Client: A phenylalanine sits on a target helix, between charged residues and a neighbouring strand. What binds around it?

Consultant: The candidate is a nanobody, and the target is a universal stress protein family member from Intrasporangiaceae. All structures and binding outcomes here are computed, not measured.

Client: These are the sequences, numbered sequentially rather than by an antibody scheme.

Target: MTLYEAAAGPAQARSPLAGDVVAGLVHNGSAEAVARAAVREAVRRGCRVRFIQVLPPGLSEEDRADADRGTFRAALRALRGQSRVPCSFEVLEGEAGRILCERSRQAGILVIGRDLPDAVDHVAGYCQVHADCDVLTVAHLE

Starting nanobody: DVQLQESGGGLVQAGGSLRLSCAASGSTDDIVMMGWWRQAPGKEREFVARILVGGTKRLADSVKGRFTISIDSAENTLALQMNRLKPEDTAVYYCFALGLDDYWGQGTQVTVSS

Predicted starting complex, target first:
Amino acid sequence: MTLYEAAAGPAQARSPLAGDVVAGLVHNGSAEAVARAAVREAVRRGCRVRFIQVLPPGLSEEDRADADRGTFRAALRALRGQSRVPCSFEVLEGEAGRILCERSRQAGILVIGRDLPDAVDHVAGYCQVHADCDVLTVAHLE
Amino acid sequence: DVQLQESGGGLVQAGGSLRLSCAASGSTDDIVMMGWWRQAPGKEREFVARILVGGTKRLADSVKGRFTISIDSAENTLALQMNRLKPEDTAVYYCFALGLDDYWGQGTQVTVSS
């Protein structure tokens, strides 16, 4: 196994209509809880996880690099002991609610963190109204 | 754990090219990102380029169009092709790998003369 291929296997062969689990990883501190819940859903469903980080526009290079490290470390920790769960990793920049709804159109479920009380963008609220699939919201702290 | 060894640094004239390599060994199955950071004297370490598992790449704006990042899967090595080098590119270049921990190489010096 090469370094390049270690975390992403071939997509598990399920019907495309069954949909993947999409894990929406936004810049609000919920990544570990969301990643764990998404992996649990994928194990239960026998499907892959698509980890999608959405970054706000205008981050510095350092902040983007820090977000990549924190977010994908959380995903790796959630996959520990679950090496047979197929997954992919994406990073997009823009408005998280709109992007996650678009990227989950054919998903079985979208997993995202609950909006914090003082959230400006209300990502979970937006996705609960606009997503074409089931939305699971996850508490930040347990 | 993961050990990273850089090579390919050196002295080059402005406008020239260098190719850096980073060999990764050890427990590499958990690595989800590799990349390059650089640090010039008196400056903070700055992002240069990274590649995710799955192949997605990002390069810093200051090097786009001049640098290319790639992985040679047969050799299990990360490469940074640096073209049209400028004196501003002079720095120690560090290989980085992300798994459960941060892994850094020892660094390789790149010096671009006027």

That phenylalanine is Phe72. Swaps are always in the binder, and the residues they touch are the target's. Asp102 in CDR3 forms a salt bridge with Arg73. What is the outcome of p.Asp102Gly?

Consultant: Predicted binding is greatly impaired, with no reliable pose. Glycine cannot pair with arginine, so the bridge probably matters, though added loop flexibility could also hurt.

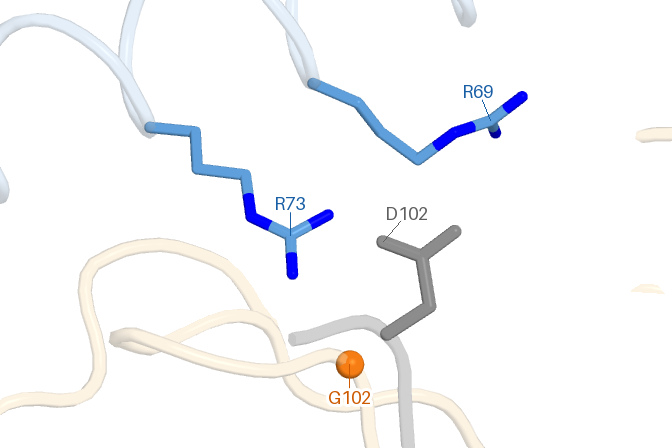
The p.Asp102Gly swap near Arg69 and Arg73, with the old side chain gray, the new orange and target residues blue. Only one of the repeated predictions is pictured each time, with dashes for its possible hydrogen bonds; only those that persist from model to model count as bonds in the text.

Client: In CDR2, Leu52 rests on Phe72, and Val53 on Tyr4 and Phe89. CDR3's Phe96 meets Arg69. What does p.Leu52Lys/p.Val53Thr/p.Phe96Met do?

Consultant: It loosens the modelled interaction sharply, leaving placement uncertain. Lysine may suit the aromatic surface poorly, but no swap is isolated.

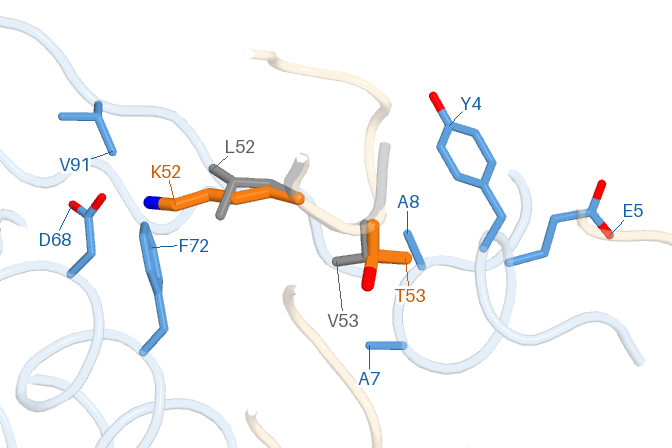
The p.Leu52Lys/p.Val53Thr swaps near Tyr4 and Phe72, overlaid on the parent's pose.

Client: Ile51 lacks steady contact, Leu52 lies on Phe72, and Gly99 grazes Arg73 and Leu76. How does p.Ile51Phe/p.Leu52Val/p.Gly99Leu compare with the parent, our best so far?

Consultant: It is predicted to bind worse, without a dependable pose. Valine may fall short of Phe72, or the larger replacements may crowd their surroundings.

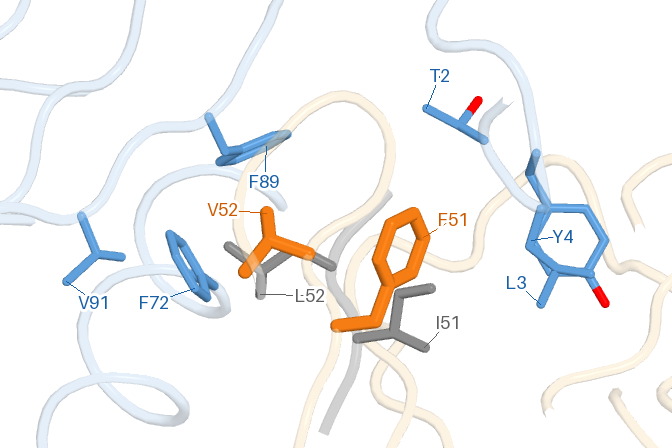
The p.Ile51Phe/p.Leu52Val swaps near Leu3, Phe72 and Phe89.

Client: Thr28 brushes Leu3, Val53 meets Tyr4 and Phe89, Arg58 lies against the like-charged Arg64, and Asp102 pairs with Arg73. Does p.Thr28Tyr/p.Val53Phe/p.Arg58Val/p.Asp102Gln gain or lose affinity?

Consultant: It loses much predicted affinity and has no settled pose. Removing the binder's charge at 102 again could explain that alone.

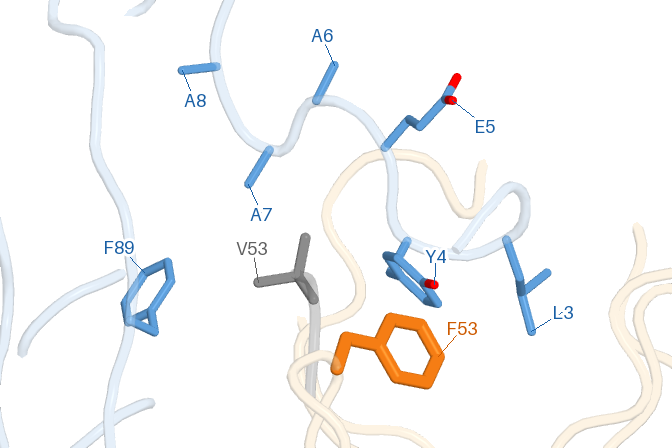
The p.Val53Phe swap near Tyr4 and Phe89.

Client: In CDR1, Asp29 has no regular partner and Asp30 skims Leu76. Val53 touches Tyr4 and Phe89. Is binding preserved in p.Asp29Ser/p.Asp30Lys/p.Val53Gln?

Consultant: Preserved and improved, by prediction, so this becomes the parent. Gln53 keeps both aromatic contacts, reaches Ala8 and hydrogen-bonds to the Cys87 backbone. Ser29 and Lys30 touch little. The new bond may help, but so might shedding two acids.

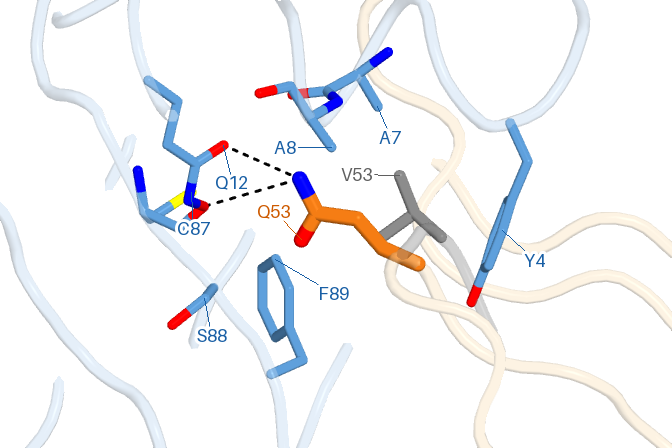
The p.Val53Gln swap near Tyr4, Ala8, Cys87 and Phe89.

Client: Thr28 grazes Thr2 and Leu3, Arg50 pairs with Asp68, Gly54 has no steady contact, and Leu98 lies across Arg69, Phe72 and Arg73. Characterise p.Thr28Arg/p.Arg50Ile/p.Gly54Thr/p.Leu98Asp.

Consultant: Computed binding is severely impaired, and the pose shifts. Asp98 bridges both arginines but leaves Phe72, Ile50 gives up the Asp68 bridge, and Thr54 meets Phe89 as the binder's Val32 and Gln53 lose it. New charge pairs apparently cannot repay those losses.

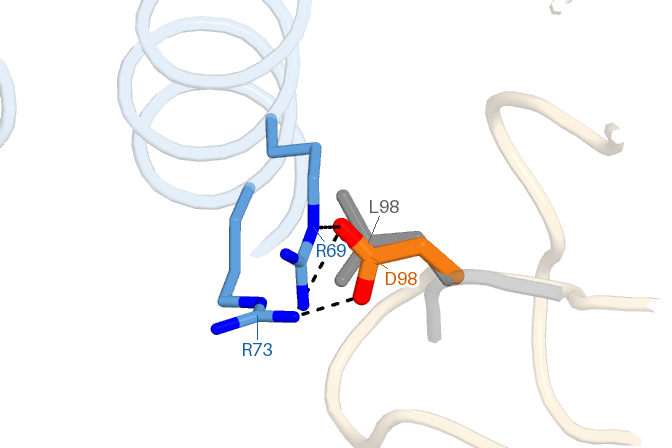
The p.Leu98Asp swap near Arg69 and Arg73, with the parent overlaid on the new pose.

Client: Ser29 has no steady partner, Met33 touches Asp68 and Arg69, and Leu98 covers Arg69, Phe72 and Arg73. What does p.Ser29Asp/p.Met33Lys/p.Leu98Asp do?

Consultant: It greatly loosens the predicted interaction, and no trustworthy pose emerges. Although opposite charges lie nearby, burying charged groups in place of nonpolar ones may cost too much.

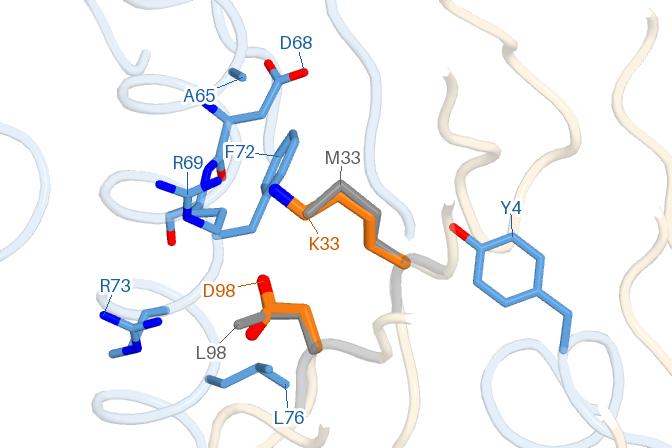
The p.Met33Lys/p.Leu98Asp swaps near Asp68, Arg69 and Phe72, overlaid on the parent's pose.

Client: Ile31 brushes Tyr4, Ile51 lacks stable contact, Leu52 sits on Phe72, and Gly99 skims Leu76. How does p.Ile31Val/p.Ile51Leu/p.Leu52Asp/p.Gly99Tyr compare?

Consultant: It is expected to bind far worse than the parent, with its position unresolved. An acid against Phe72 and bulk replacing glycine are both suspects.

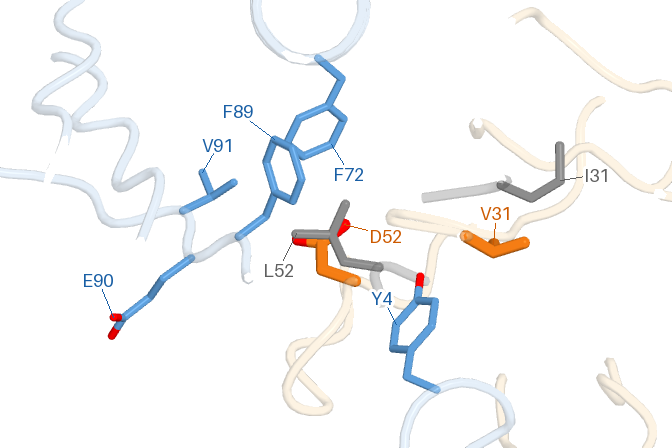
The p.Ile31Val/p.Leu52Asp swaps near Tyr4, Phe72 and Phe89.

Client: Leu100 in CDR3 rests on Leu76. Does p.Leu100Glu gain or lose affinity?

Consultant: Neither; predicted affinity is about unchanged, and the parent stays. Glu100 only grazes Leu76 and Arg80, suggesting that the leucine contact contributes little.

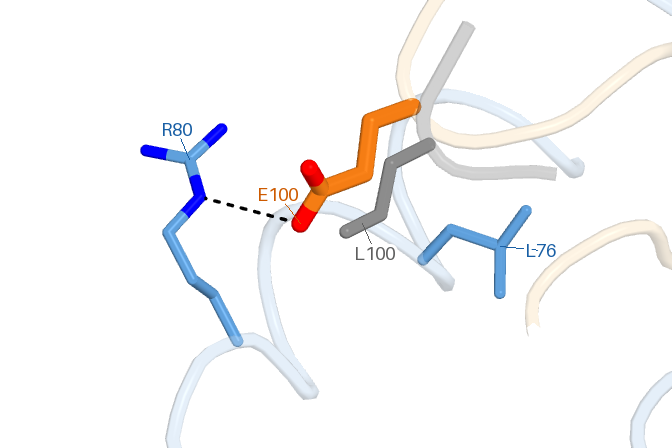
The p.Leu100Glu swap near Leu76 and Arg80.

Client: Met33 in CDR1 lies against Asp68 and Arg69. Is binding preserved in p.Met33Ile?

Consultant: Yes, and modelled binding improves, making this the parent. Ile33 keeps Asp68 and trades Arg69 for Phe72, whose ring probably suits a branched hydrocarbon. The binder's Asp102 gains a bridge to Arg69, and its Arg58 switches from Asp68 to Glu61.

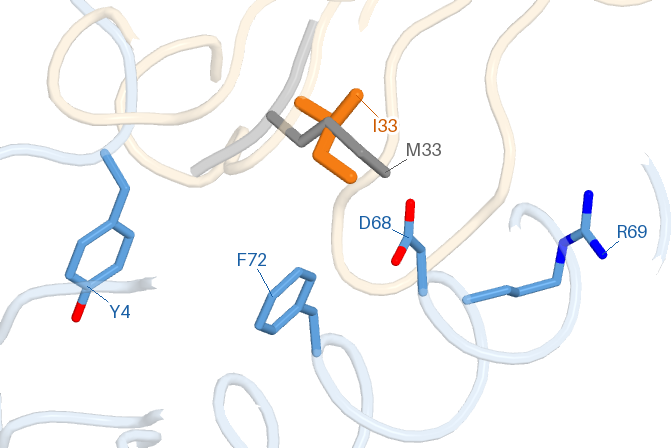
The p.Met33Ile swap near Asp68, Arg69 and Phe72.

Client: Next door, Val32 nestles among Tyr4, Phe72, Leu76 and Phe89. What is the outcome of p.Val32Trp?

Consultant: Predicted binding is heavily impaired. Trp32 reaches Leu79 and Cys87 but loses Tyr4 and Phe72, and other binder residues lose contacts too. The ring seems too large for this hollow.

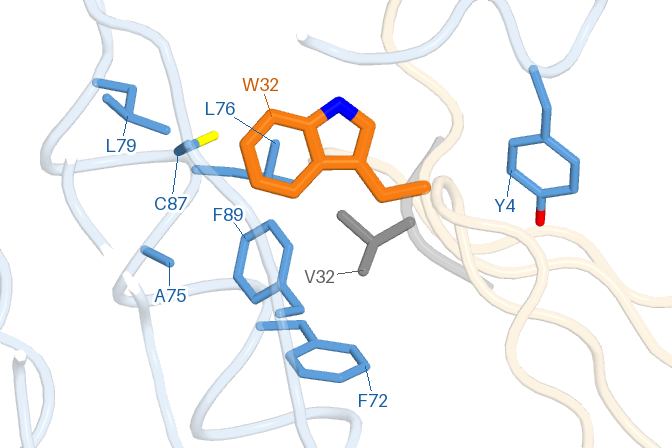
The p.Val32Trp swap among Tyr4, Phe72, Leu76, Leu79 and Phe89.

Client: Ile33 touches Asp68 and Phe72. Arg58 pairs with Glu61 beside Arg64. Leu100 meets Leu76 and Arg77, with a backbone hydrogen bond to Arg73. What does p.Ile33Val/p.Arg58Asn/p.Leu100Ile do?

Consultant: It loosens the computed interaction. Val33 loses Asp68, Asn58 loses the salt bridge, and Ile100 loses Arg77. Each could contribute.

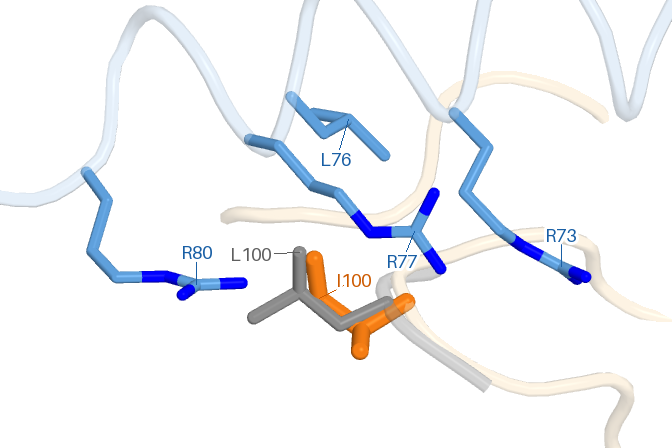
The p.Leu100Ile swap near Arg73, Leu76 and Arg77.

Client: Ile31 touches Leu3 and bonds backbone to backbone with Tyr4. Ile51 brushes Leu3, Gly99's backbone bonds to Arg73, and Asp102 bridges Arg69 and Arg73. How does p.Ile31Trp/p.Ile51Trp/p.Gly99Tyr/p.Asp102Trp compare?

Consultant: It is predicted to bind far worse, with no convincing pose. Four large rings may crowd the interface, and the acid at 102 is gone again.

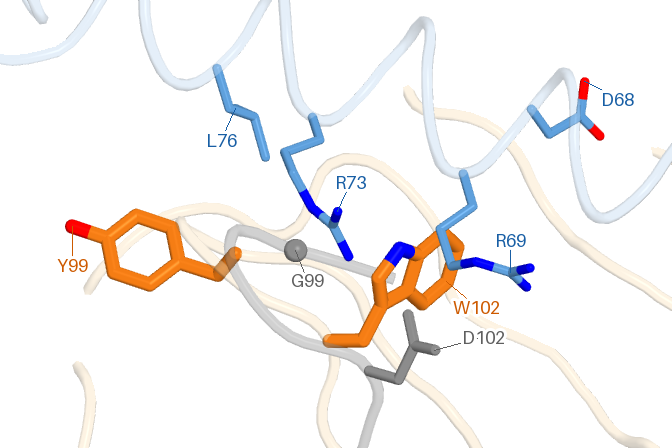
The p.Gly99Tyr/p.Asp102Trp swaps near Arg69, Arg73 and Leu76.

Client: Ser29 skims the target's N-terminal stretch, Ile31 holds Leu3 and Tyr4, and Leu100 meets Arg73, Leu76 and Arg77. Does p.Ser29Asp/p.Ile31Ser/p.Leu100Lys gain or lose affinity?

Consultant: Expected affinity drops steeply, and the pose is uncertain. The arginines might repel lysine, while serine offers Leu3 little nonpolar surface.

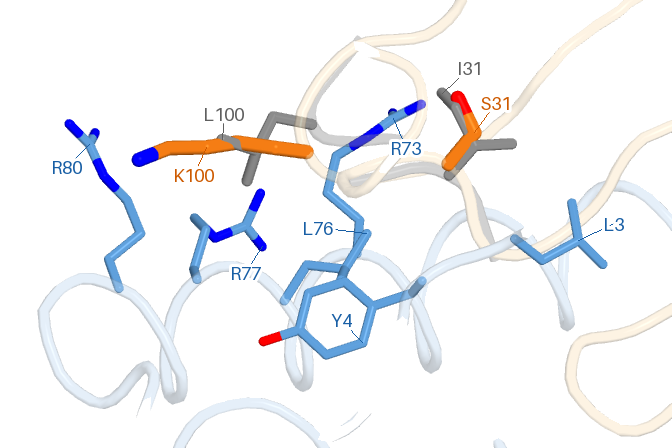
The p.Ile31Ser/p.Leu100Lys swaps near Leu3, Arg73 and Arg77, overlaid on the parent's pose.

Client: Thr56 in CDR2 makes no lasting contact. Is binding preserved in p.Thr56Gln?

Consultant: Essentially preserved in the prediction, so the parent stays. Gln56 hydrogen-bonds to the Val91 backbone, but the binder's bonds to the Tyr4 and Met1 backbones disappear, perhaps cancelling the gain.

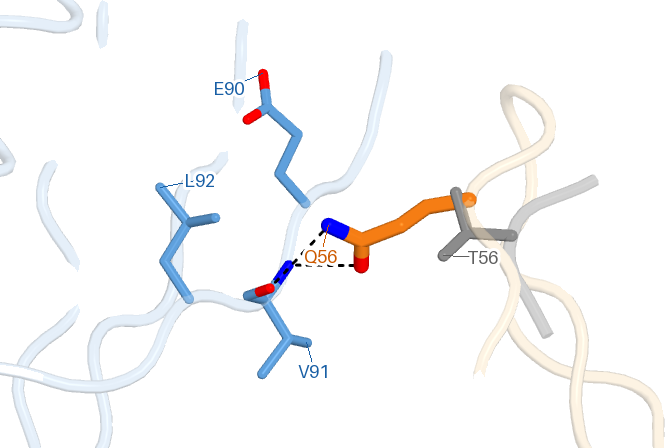
The p.Thr56Gln swap near Glu90, Val91 and Leu92.

Client: Ile31 and Gln53 both touch Leu3 and bond to Tyr4's backbone, and Gln53 also meets Phe89. Arg58 pairs with Glu61, and Leu98 rests on Arg69. Characterise p.Ile31Tyr/p.Gln53Phe/p.Arg58Thr/p.Leu98Asp.

Consultant: Modelled binding is greatly impaired, without a credible pose. Phenylalanine cannot hydrogen-bond like glutamine, and Asp98 recurs from other weak mutants, but the cause cannot be separated out.

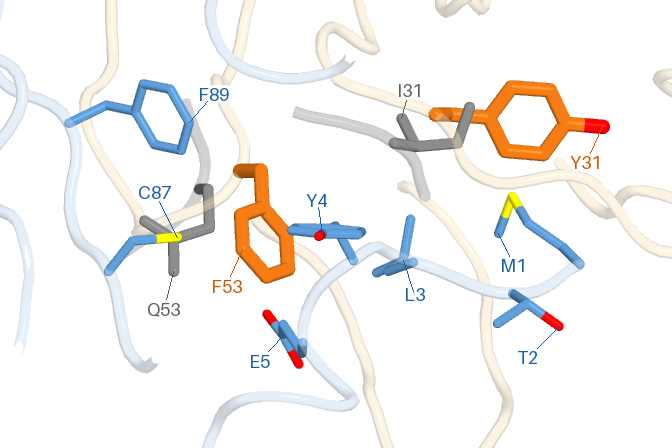
The p.Ile31Tyr/p.Gln53Phe swaps near Leu3, Tyr4 and Phe89.

Client: Ile31 holds Leu3 and Tyr4, and Leu52 touches Phe72, Phe89 and Glu90. Thr56 has no steady partner, while Leu100 meets Arg73, Leu76 and Arg77. What does p.Ile31Val/p.Leu52Ile/p.Thr56Gln/p.Leu100Gln do?

Consultant: It tightens the predicted interaction and becomes the parent. Ile52 keeps all three contacts, and Gln56 lies against Val91 and bonds to its backbone. Val31 and Gln100 largely let go, and the binder's Arg58 returns to Asp68. Gln56 alone was neutral, so the gain presumably needs another of these swaps; the contacts don't reveal which.

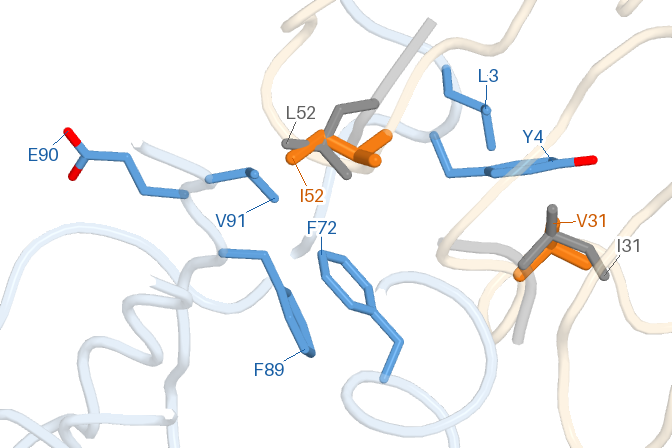
The p.Ile31Val/p.Leu52Ile swaps near Leu3, Tyr4, Phe72 and Phe89.

Client: Which design is best overall?

Consultant: That last mutant, with a confidently modelled interface and far better predicted binding than the start. It carries p.Asp29Ser/p.Asp30Lys/p.Ile31Val/p.Met33Ile/p.Leu52Ile/p.Val53Gln/p.Thr56Gln/p.Leu100Gln.

Final nanobody: DVQLQESGGGLVQAGGSLRLSCAASGSTSKVVIMGWWRQAPGKEREFVARIIQGGQKRLADSVKGRFTISIDSAENTLALQMNRLKPEDTAVYYCFALGQDDYWGQGTQVTVSS

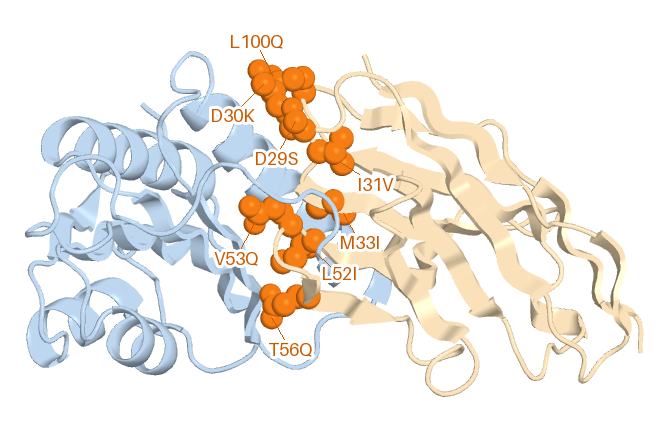
The final complex, with the target pale blue, the binder pale orange and changed side chains as orange spheres.

Client: What does this target want from a binder?

Consultant: The predictions favor moderately sized hydrocarbon side chains around the target's Phe72 and Phe89: binder Val32, Ile33, Ile52 and Leu98. Flanking charges remain paired, with binder Asp102 meeting target Arg73, and binder Arg50 and Arg58 meeting target Asp68. Glutamines at binder positions 53 and 56 reach the target strand's backbone, though neither shows a gain alone. Position 100 tolerates glutamate and apparently glutamine.

The clearest things to avoid are tryptophan at binder position 32 and losing the acid at 102. Less certainly, since these swaps come only in combinations, the predictions disfavor charges at 33, 52 and 98, aromatic rings at 31 and 53, and bulk at 99.